Biochemist: The target is an archaeal DNA polymerase subunit beta, possibly just one domain: MVRRETLRKNFAFLEDRVLGILLYGSRVHESITSRSDNDICIVIGRRDPSLMQEIYEAVWRTIDVRGLNLDVKVFEELPLHIQVSIIHHHELLLSKNTSDLYEYFYMYRKRWKDQKHRQKLSKEEKQRLLRK

The starting binder is a nanobody, numbered sequentially along its chain: QVQLQESGGGLVQAGGSLRLSCAASGTIGRLAKMGWYRQAPGKERELVAGITDGGIKPYADSVKSRFTISRDNAKNTVYLQMNSLKPEDTAVYYCAANHEGSLTFQYWGQGTQVTVSS

Computed backbone of the complex, before any changes:
């Protein structure tokens, strides 16, 4: 299992370019059969295709060649339910401004709350129709 | 599980060309990312070229105008066309792949030797 200090060093080159870098997933479990013992999530903080391409290239040139068995994801490319799971269960590795990071997370929690609310109304609307 | 099998390596004279192929098999799903790495004896492994299903194709600076990566999604196969080969291109070339949602490569081939003689 890779130490947090080593993880921070390997991702430090992104600290000024992204909103935050998170450790998440099954790191706290004893299972070593997990294919991704070190799940890393890069939070860019915006939709920026040029920056996403730069991050892909940087990860491939620096992270993958170091043999650390890391699974690296970009927060903005994940489905909403995975994004919310990460928001609820992570450790912060790097961030220049944690307030901005958690304000950004709030947008996703609000979006998830709205999606659950719409699903509830759809059920209630169906039940109302069936009463006729 | 995904298994990767490289082919097309060998011995070639400087200035020559080779085409490497890497076929994926097993419980494949969508391989969002494929690429080639190389490692010469006593040196660190380095990225040669990568390709995503969205069209991102990073190349190492040392190969940029000479090598071309491409993929055939129907065959789950990635190719590396290597032109104007130099002795410093001599290395074991490894194919790599992963599913969508991850930037890193989790599946690796066993490698194919490319030797460029002067």
């Amino acid at each position: 299992m890779v130490r947090r200090e080593t993880l921070r060093k390997n991702f430090a080159f992104l600290e000024d370019r992204v909103l935050g870098i998170l450790l998440y997933g099954s790191r706290v479990h004893e299972s070593i059969t997990s294919r991704s013992d070190n799940d890393i999530c890069i939070v860019i903080g915006r939709r920026d295709p040029s920056l996403m391409q730069e991050i892909y290239e940087a990860v491939w040139r620096t992270i993958d060649v170091r043999g650390l068995n890391l699974d690296v994801k970009v927060f903005e490319e994940l489905p909403l339910h995975i994004q919310v799971s990460i928001i609820h269960h992570h450790e912060l590795l790097l961030s220049k401004n944690t307030s901005d990071l958690y304000e950004y997370f709030y947008m996703y929690r609000k979006r998830w709350k709205d999606q659950k609310h719409r699903q509830k109304l759809s059920k209630e609307e169906k039940q109302r129709l069936l009463r006729k | 599980q995904v298994q990767l099998q490289e082919s097309g390596g060998g011995l070639v004279q400087a200035g020559g060309s080779l085409r490497l192929s890497c076929a994926a098999s097993g419980t494949i799903g969508r391989l969002a990312k494929m690429g080639w790495y190389r490692q010469a004896p006593g040196k660190e492994r380095e990225l040669v070229a990568g390709i995503t299903d969205g069209g991102i194709k990073p190349y190492a600076d040392s190969v940029k105008s000479r090598f071309t990566i491409s993929r055939d999604n129907a065959k789950n196969t990635v190719y590396l066309q290597m032109n104007s080969l130099k002795p410093e291109d001599t290395a074991v070339y490894y194919c790599a792949a992963n599913h969508e949602g991850s930037l890193t490569f989790q599946y690796w081939g066993q490698g194919t030797q490319v030797t460029v003689s002067s």

Where does it sit?

Structural biologist: Against the target's helix bearing Tyr56 and Trp60, and the neighbouring strand from Leu70 to Val74. The binder's Lys33, Leu47, Thr52, Pro58 and Phe105 surround Trp60, while its CDR3 residues Ser102 to Thr104 hydrogen-bond to the strand. All these structures and binding effects are computed, and would need testing in the laboratory.

Biochemist: Would Gly101Ala + Thr104Ile + Phe105Ser + Gln106Glu, all in CDR3, make the binder better?

Structural biologist: Probably not; it looks worse. Isoleucine lacks the hydroxyl of Thr104, and the hydrogen bonds to the target's Leu70 and Val72 backbone disappear. Ser105 gives up the packing on target Trp60, Ala101 and Glu106 make only glancing contact, and the binder shifts. The losses at 104 and 105 are plausible causes, but neither is isolated.

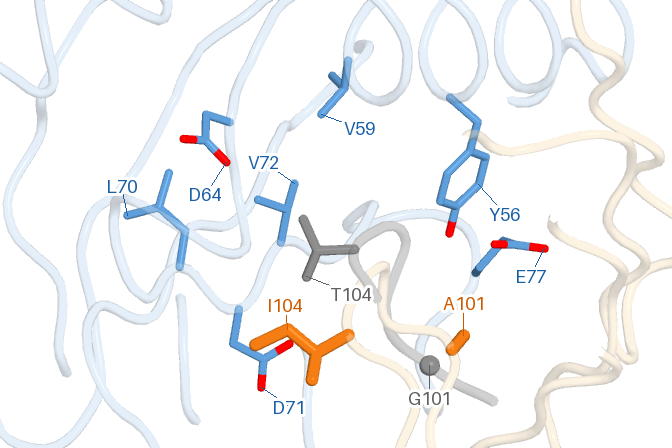
Thr104Ile and Gly101Ala near target Leu70, Asp71 and Val72, with old side chains gray, new ones orange and target residues blue. Each close-up shows one of several predicted models, with close polar atoms joined by dashes; the text follows the consensus of the predictions, so the two can differ.

Biochemist: Is binding preserved with Lys33Asn + Pro58Tyr?

Structural biologist: Preserved and improved, the prediction says. In CDR2, Tyr58 keeps proline's contacts with target Glu57 and Trp60 and extends to Gln53 and Tyr56. In CDR1, Asn33 stays on Trp60 but leaves Tyr56. A larger side chain covering more helix may explain the gain, though the swaps come together. This becomes the baseline.

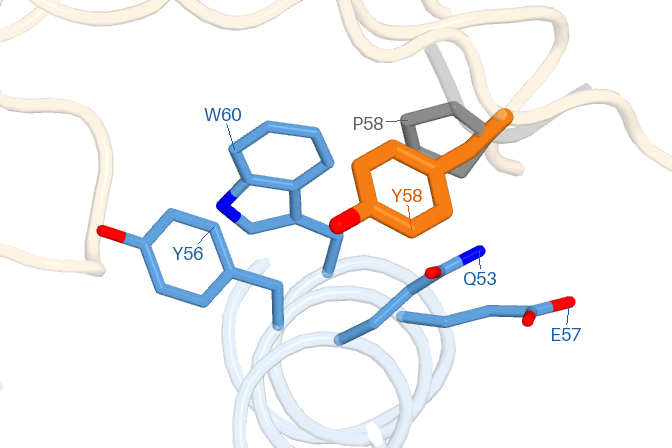
Pro58Tyr beside target Gln53, Tyr56, Glu57 and Trp60.

Biochemist: Does Ile56Ser in CDR2 leave binding unchanged?

Structural biologist: Yes, predicted binding is about the same. In this baseline the isoleucine only grazes target Gln53, and serine makes no lasting contact, so there seems little to lose. Ile56 stays.

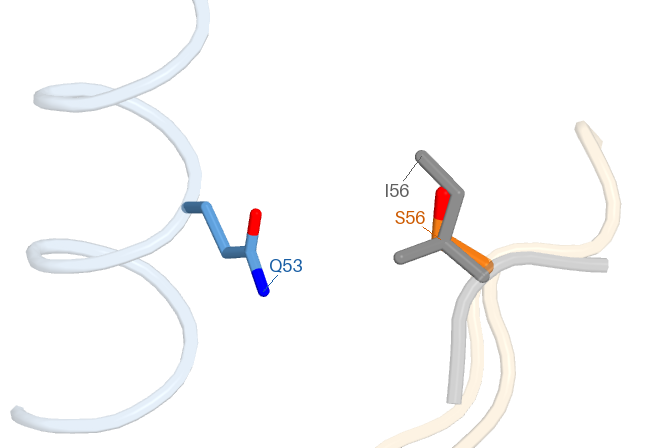
Ile56Ser near target Gln53.

Biochemist: How would Asn33Phe + Phe105Leu + Gln106Arg change the interaction?

Structural biologist: It is predicted to weaken it greatly, and no reliable placement emerges. The baseline's Asn33 and Phe105 both rest on target Trp60, while Gln106 skims Asp71. Reshaping two neighbours of that tryptophan could spoil the fit, but there are no trustworthy new contacts to judge by.

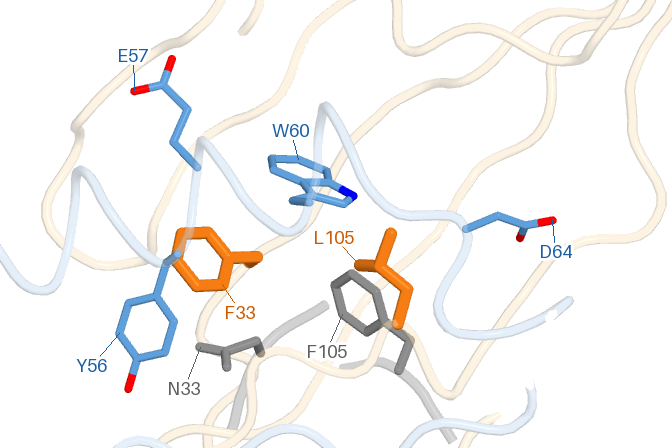
Phe105Leu and Asn33Phe with target Tyr56, Glu57, Trp60 and Asp64.

Biochemist: What do you expect from Ile28Ser + Asn33Leu + Tyr58Pro?

Structural biologist: Decline. Position 28 in CDR1 stays clear of the target, and Leu33 meets Trp60 as asparagine does. The restored proline loses target Gln53, the binder shifts, and its framework Tyr37 loses a hydrogen bond to the Trp60 backbone. That fits a preference for more bulk at 58, without proving it.

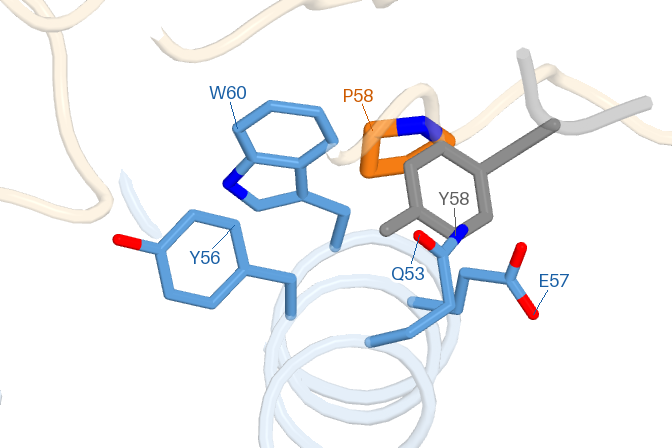
Tyr58Pro against target Gln53, Tyr56, Glu57 and Trp60.

Biochemist: Would Leu103Phe alone make the binder better?

Structural biologist: Probably not; the model looks worse. Leu103 lies between the target's helix and strand, against Ile55, Tyr56, Val59, Val72 and Val74. Phenylalanine keeps the backbone pairing with Val72 and packs on Trp60, but loses Ile55 and the backbone hydrogen bond to Trp60, and the binder moves. I infer that this hydrophobic recess suits leucine's shape better than a rigid ring.

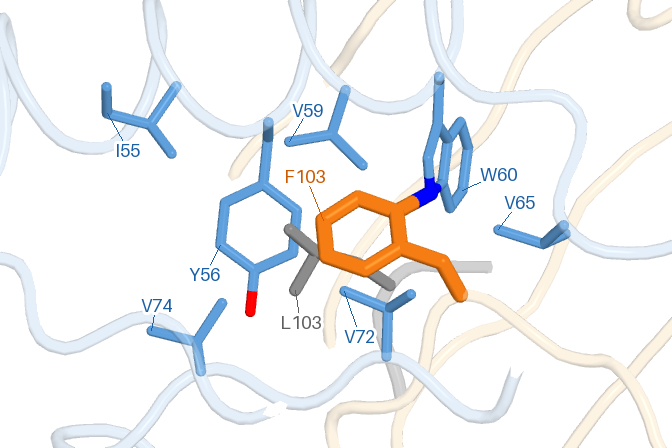
Leu103Phe among target Ile55, Tyr56, Val59, Trp60, Val72 and Val74.

Biochemist: Is binding preserved with Lys57Thr + His99Gly + Gly101Tyr?

Structural biologist: Yes, and predicted to improve. Positions 57 and 99 make no stable contact before or after. Gly101 barely reaches the target, whereas tyrosine lies against Lys73 and the loop residues Leu78 and Pro79. A ring covering those nonpolar surfaces is the likeliest explanation, although the other swaps could affect loop shape. All three enter the baseline.

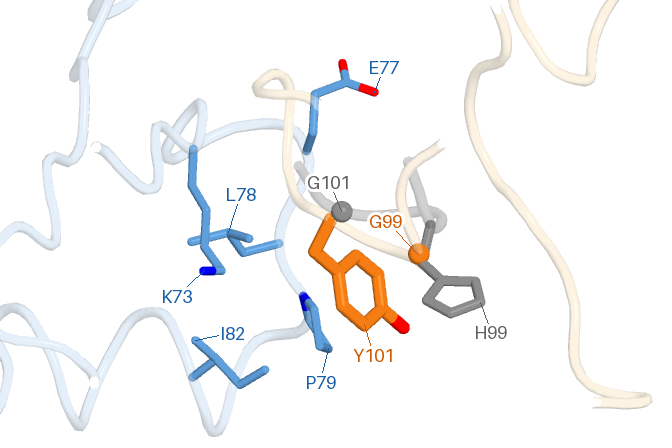
Gly101Tyr and His99Gly, with target Lys73, Leu78 and Pro79.

Biochemist: Does Ala32Asn + Thr52Ser + Asn98Thr + Gln106Arg leave binding unchanged?

Structural biologist: No, predicted binding goes up. Gln106, by now hydrogen-bonded to target Asp71, gives way to an arginine that forms a salt bridge with target Asp37. Ser52 keeps threonine's contact with target Tyr56, and positions 32 and 98 remain off the interface. The binder's Ile56 also settles onto the helix, while its Tyr37 loses its hydrogen bond. Charge pairing may help, but the credit belongs to the set, which carries forward.

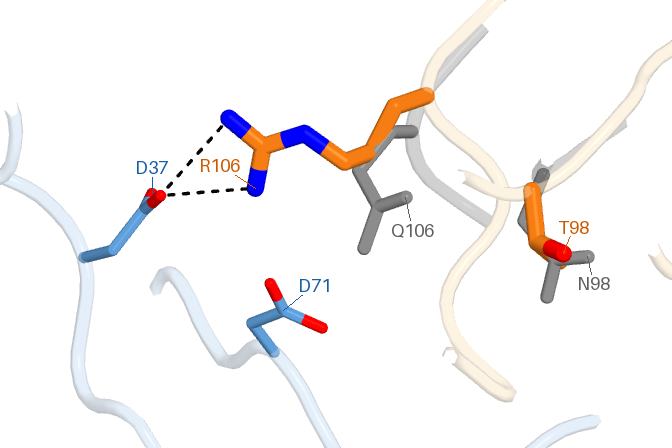
Gln106Arg and Asn98Thr, with target Asp37 and Asp71.

Biochemist: How would Gly50Arg in CDR2 change the interaction?

Structural biologist: It would weaken it sharply, by this prediction. Glycine just brushes target Trp60; arginine packs on it and gains a salt bridge to Asp64. But the binder shifts, and its Asn33, Ser52 and Ile56 lose contacts with the helix. There seems to be too little room here, even for a side chain that finds a partner.

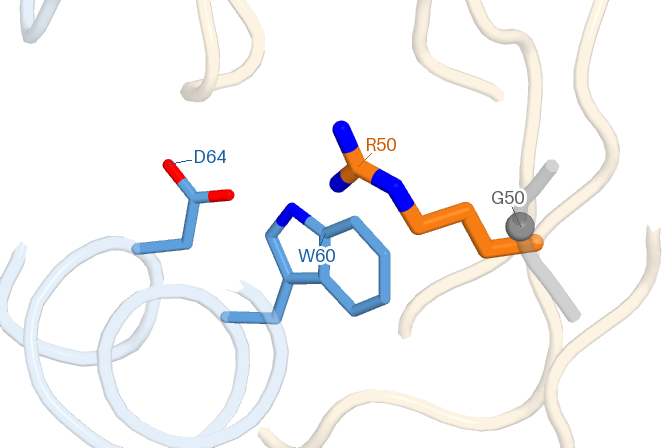
Gly50Arg beside target Trp60 and Asp64.

Biochemist: A verdict on the predicted effect of Tyr58Ile?

Structural biologist: Improvement. In the current baseline, Tyr58 touches target Glu57, Trp60 and Arg61. Isoleucine keeps those and reaches Gln53 and Tyr56, while the binder's Tyr37 regains its hydrogen bond to Trp60. So the position apparently needs no ring, and a branched hydrophobic side chain may sit more snugly on the helix. Ile58 joins the baseline.

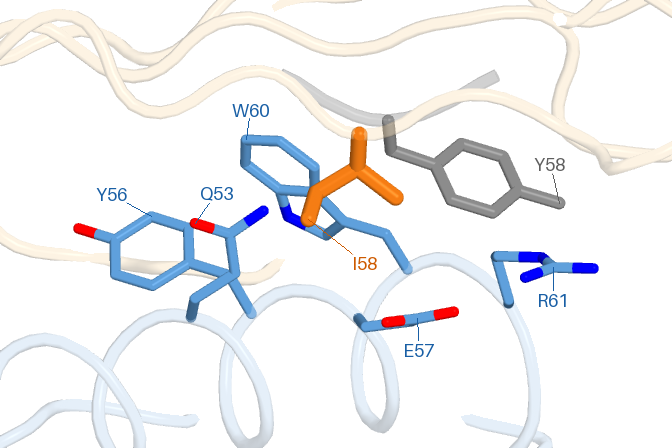
Tyr58Ile against target Gln53, Tyr56, Glu57, Trp60 and Arg61.

Biochemist: Would Ser52Arg + Tyr101Asn + Leu103Phe + Arg106Asp make the binder better?

Structural biologist: Probably not; it looks far worse, with no dependable arrangement for the complex. The baseline's Arg106 now pairs with both Asp37 and Asp71 of the target, which an aspartate should repel. The set also removes the ring at 101, adds bulk beside target Tyr56 and repeats the unfavorable Phe103. Any of these could contribute.

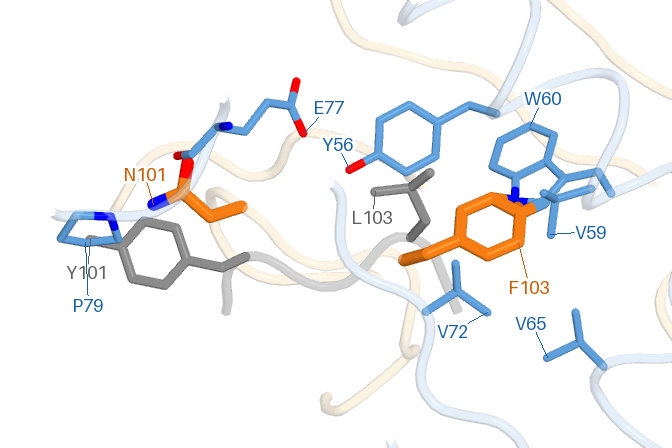
Leu103Phe and Tyr101Asn with target Tyr56, Trp60, Val72 and Pro79.

Biochemist: Is binding preserved with Tyr101Met + Phe105His?

Structural biologist: No, it's predicted to be reduced. Methionine keeps target Lys73, Leu78 and Pro79 but misses Ile82, which the baseline's tyrosine now reaches. His105 stays on Trp60 and adds hydrogen bonds to Asp64, yet the binder's Leu103 loses its packing on Val72. Perhaps the polar gains cannot repay the lost hydrophobic contact. The baseline stands.

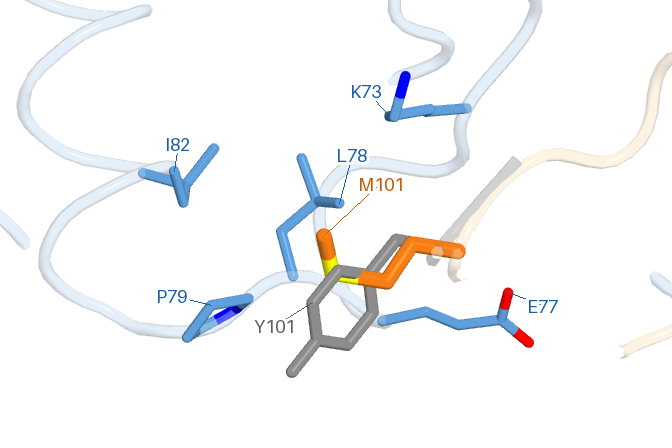
Tyr101Met beside target Lys73, Leu78, Pro79 and Ile82.

Biochemist: Does Gly50Ser + Tyr101His + Ser102Val + Arg106Val leave binding unchanged?

Structural biologist: No, computed binding falls steeply, and the binder's position becomes uncertain. Valines can supply neither Ser102's hydrogen bond to target Asp71 nor Arg106's salt bridges. Histidine offers the target's loop a smaller, more polar ring, and Ser50 might crowd Trp60. This step cannot separate those effects.

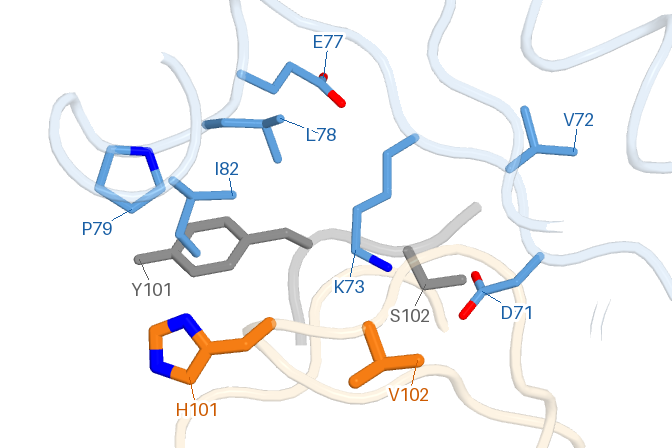
Tyr101His and Ser102Val, overlaid on the baseline's pose, near target Asp71, Lys73, Leu78 and Pro79.

Biochemist: How would Gly50Lys + Ile51Leu + Ser52Gly + Arg106Asn change the interaction?

Structural biologist: I'd expect it to weaken greatly; the prediction settles on no convincing complex. The original residues at 50 and 51 lightly touch target Trp60, and Ser52 rests on Tyr56. Lysine may crowd the tryptophan as arginine seems to, and neutral Asn106 cannot form salt bridges with the aspartates. Both explanations are inferences.

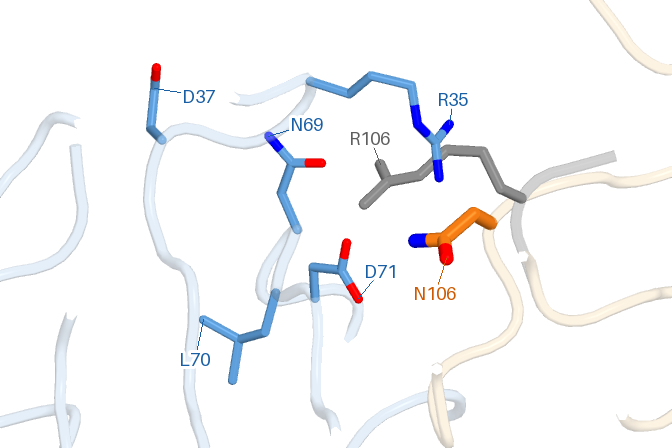
Arg106Asn near target Arg35, Asp37 and Asp71.

Biochemist: And the expected consequence of Gly50Pro + Ile58Ala + Leu103Ile?

Structural biologist: Decline. Pro50 packs on target Trp60, but Ala58 retains only Glu57 and Trp60, giving up Gln53, Tyr56 and Arg61. Ile103 keeps its backbone hydrogen bonds and loses Val74. The salt bridge from binder Asp61 to target Arg61 also goes. Thinner packing at 58 and 103 is a reasonable suspect, though proline could contribute.

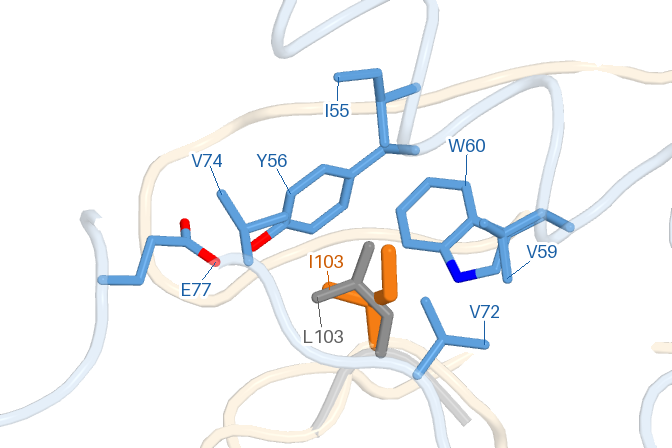
Leu103Ile among target Tyr56, Val59, Val72 and Val74.

Biochemist: Would Tyr59Trp in CDR2 make the binder better?

Structural biologist: Probably not; it looks unchanged. Tyr59 hardly meets target Arg61. Trp59 hydrogen-bonds to it, but through the backbone, so the larger ring appears to add nothing. Tyr59 stays.

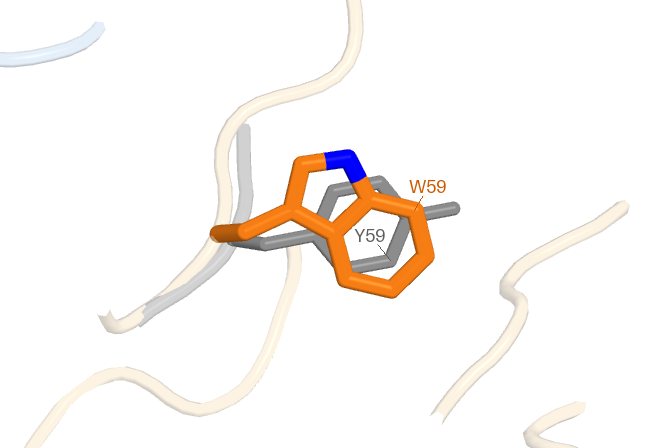
Tyr59Trp, with no target residue close enough to be drawn.

Biochemist: Which design comes out best overall?

Structural biologist: The baseline established by Tyr58Ile: QVQLQESGGGLVQAGGSLRLSCAASGTIGRLNNMGWYRQAPGKERELVAGISDGGITIYADSVKSRFTISRDNAKNTVYLQMNSLKPEDTAVYYCAATGEYSLTFRYWGQGTQVTVSS

Relative to the start, it carries Ala32Asn + Lys33Asn + Thr52Ser + Lys57Thr + Pro58Ile + Asn98Thr + His99Gly + Gly101Tyr + Gln106Arg. It is predicted to bind far better, and its modelled interface is confident.

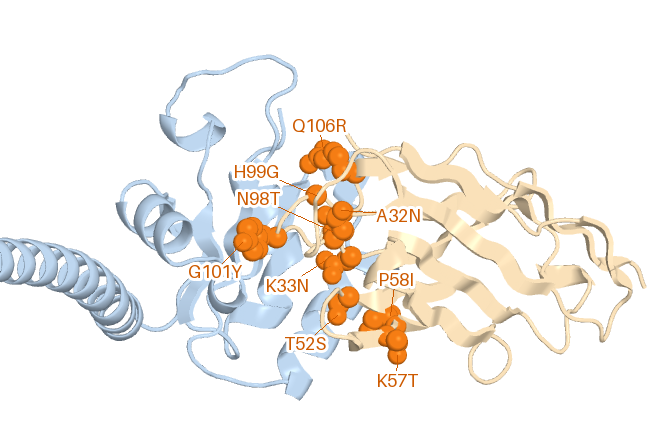
The final complex, with the target pale blue, the binder pale orange and side chains that differ from the start as orange spheres.

Biochemist: So what does this target want from a binder?

Structural biologist: The predictions favor close hydrophobic packing around its Tyr56 and Trp60. On the binder, that means isoleucine at 58, leucine at 103 between helix and strand, phenylalanine at 105, and glycine at 50 to leave room. Single swaps support the choices at 50, 58 and 103; the other preferences rest on combined changes.

They also favor Tyr101 over the target's Leu78, Pro79 and Ile82, with Ser102 and Thr104 hydrogen-bonding to the strand and Arg106 facing Asp37 and Asp71. Binder position 59 looks tolerant, as does 56 when it has little contact.

They argue against bulk at 50, a ring at 103, shrinking 58, or stripping the polar groups and positive charge that face the strand and its nearby aspartates. A new salt bridge or hydrogen bond is not expected to help if it displaces the packing already there.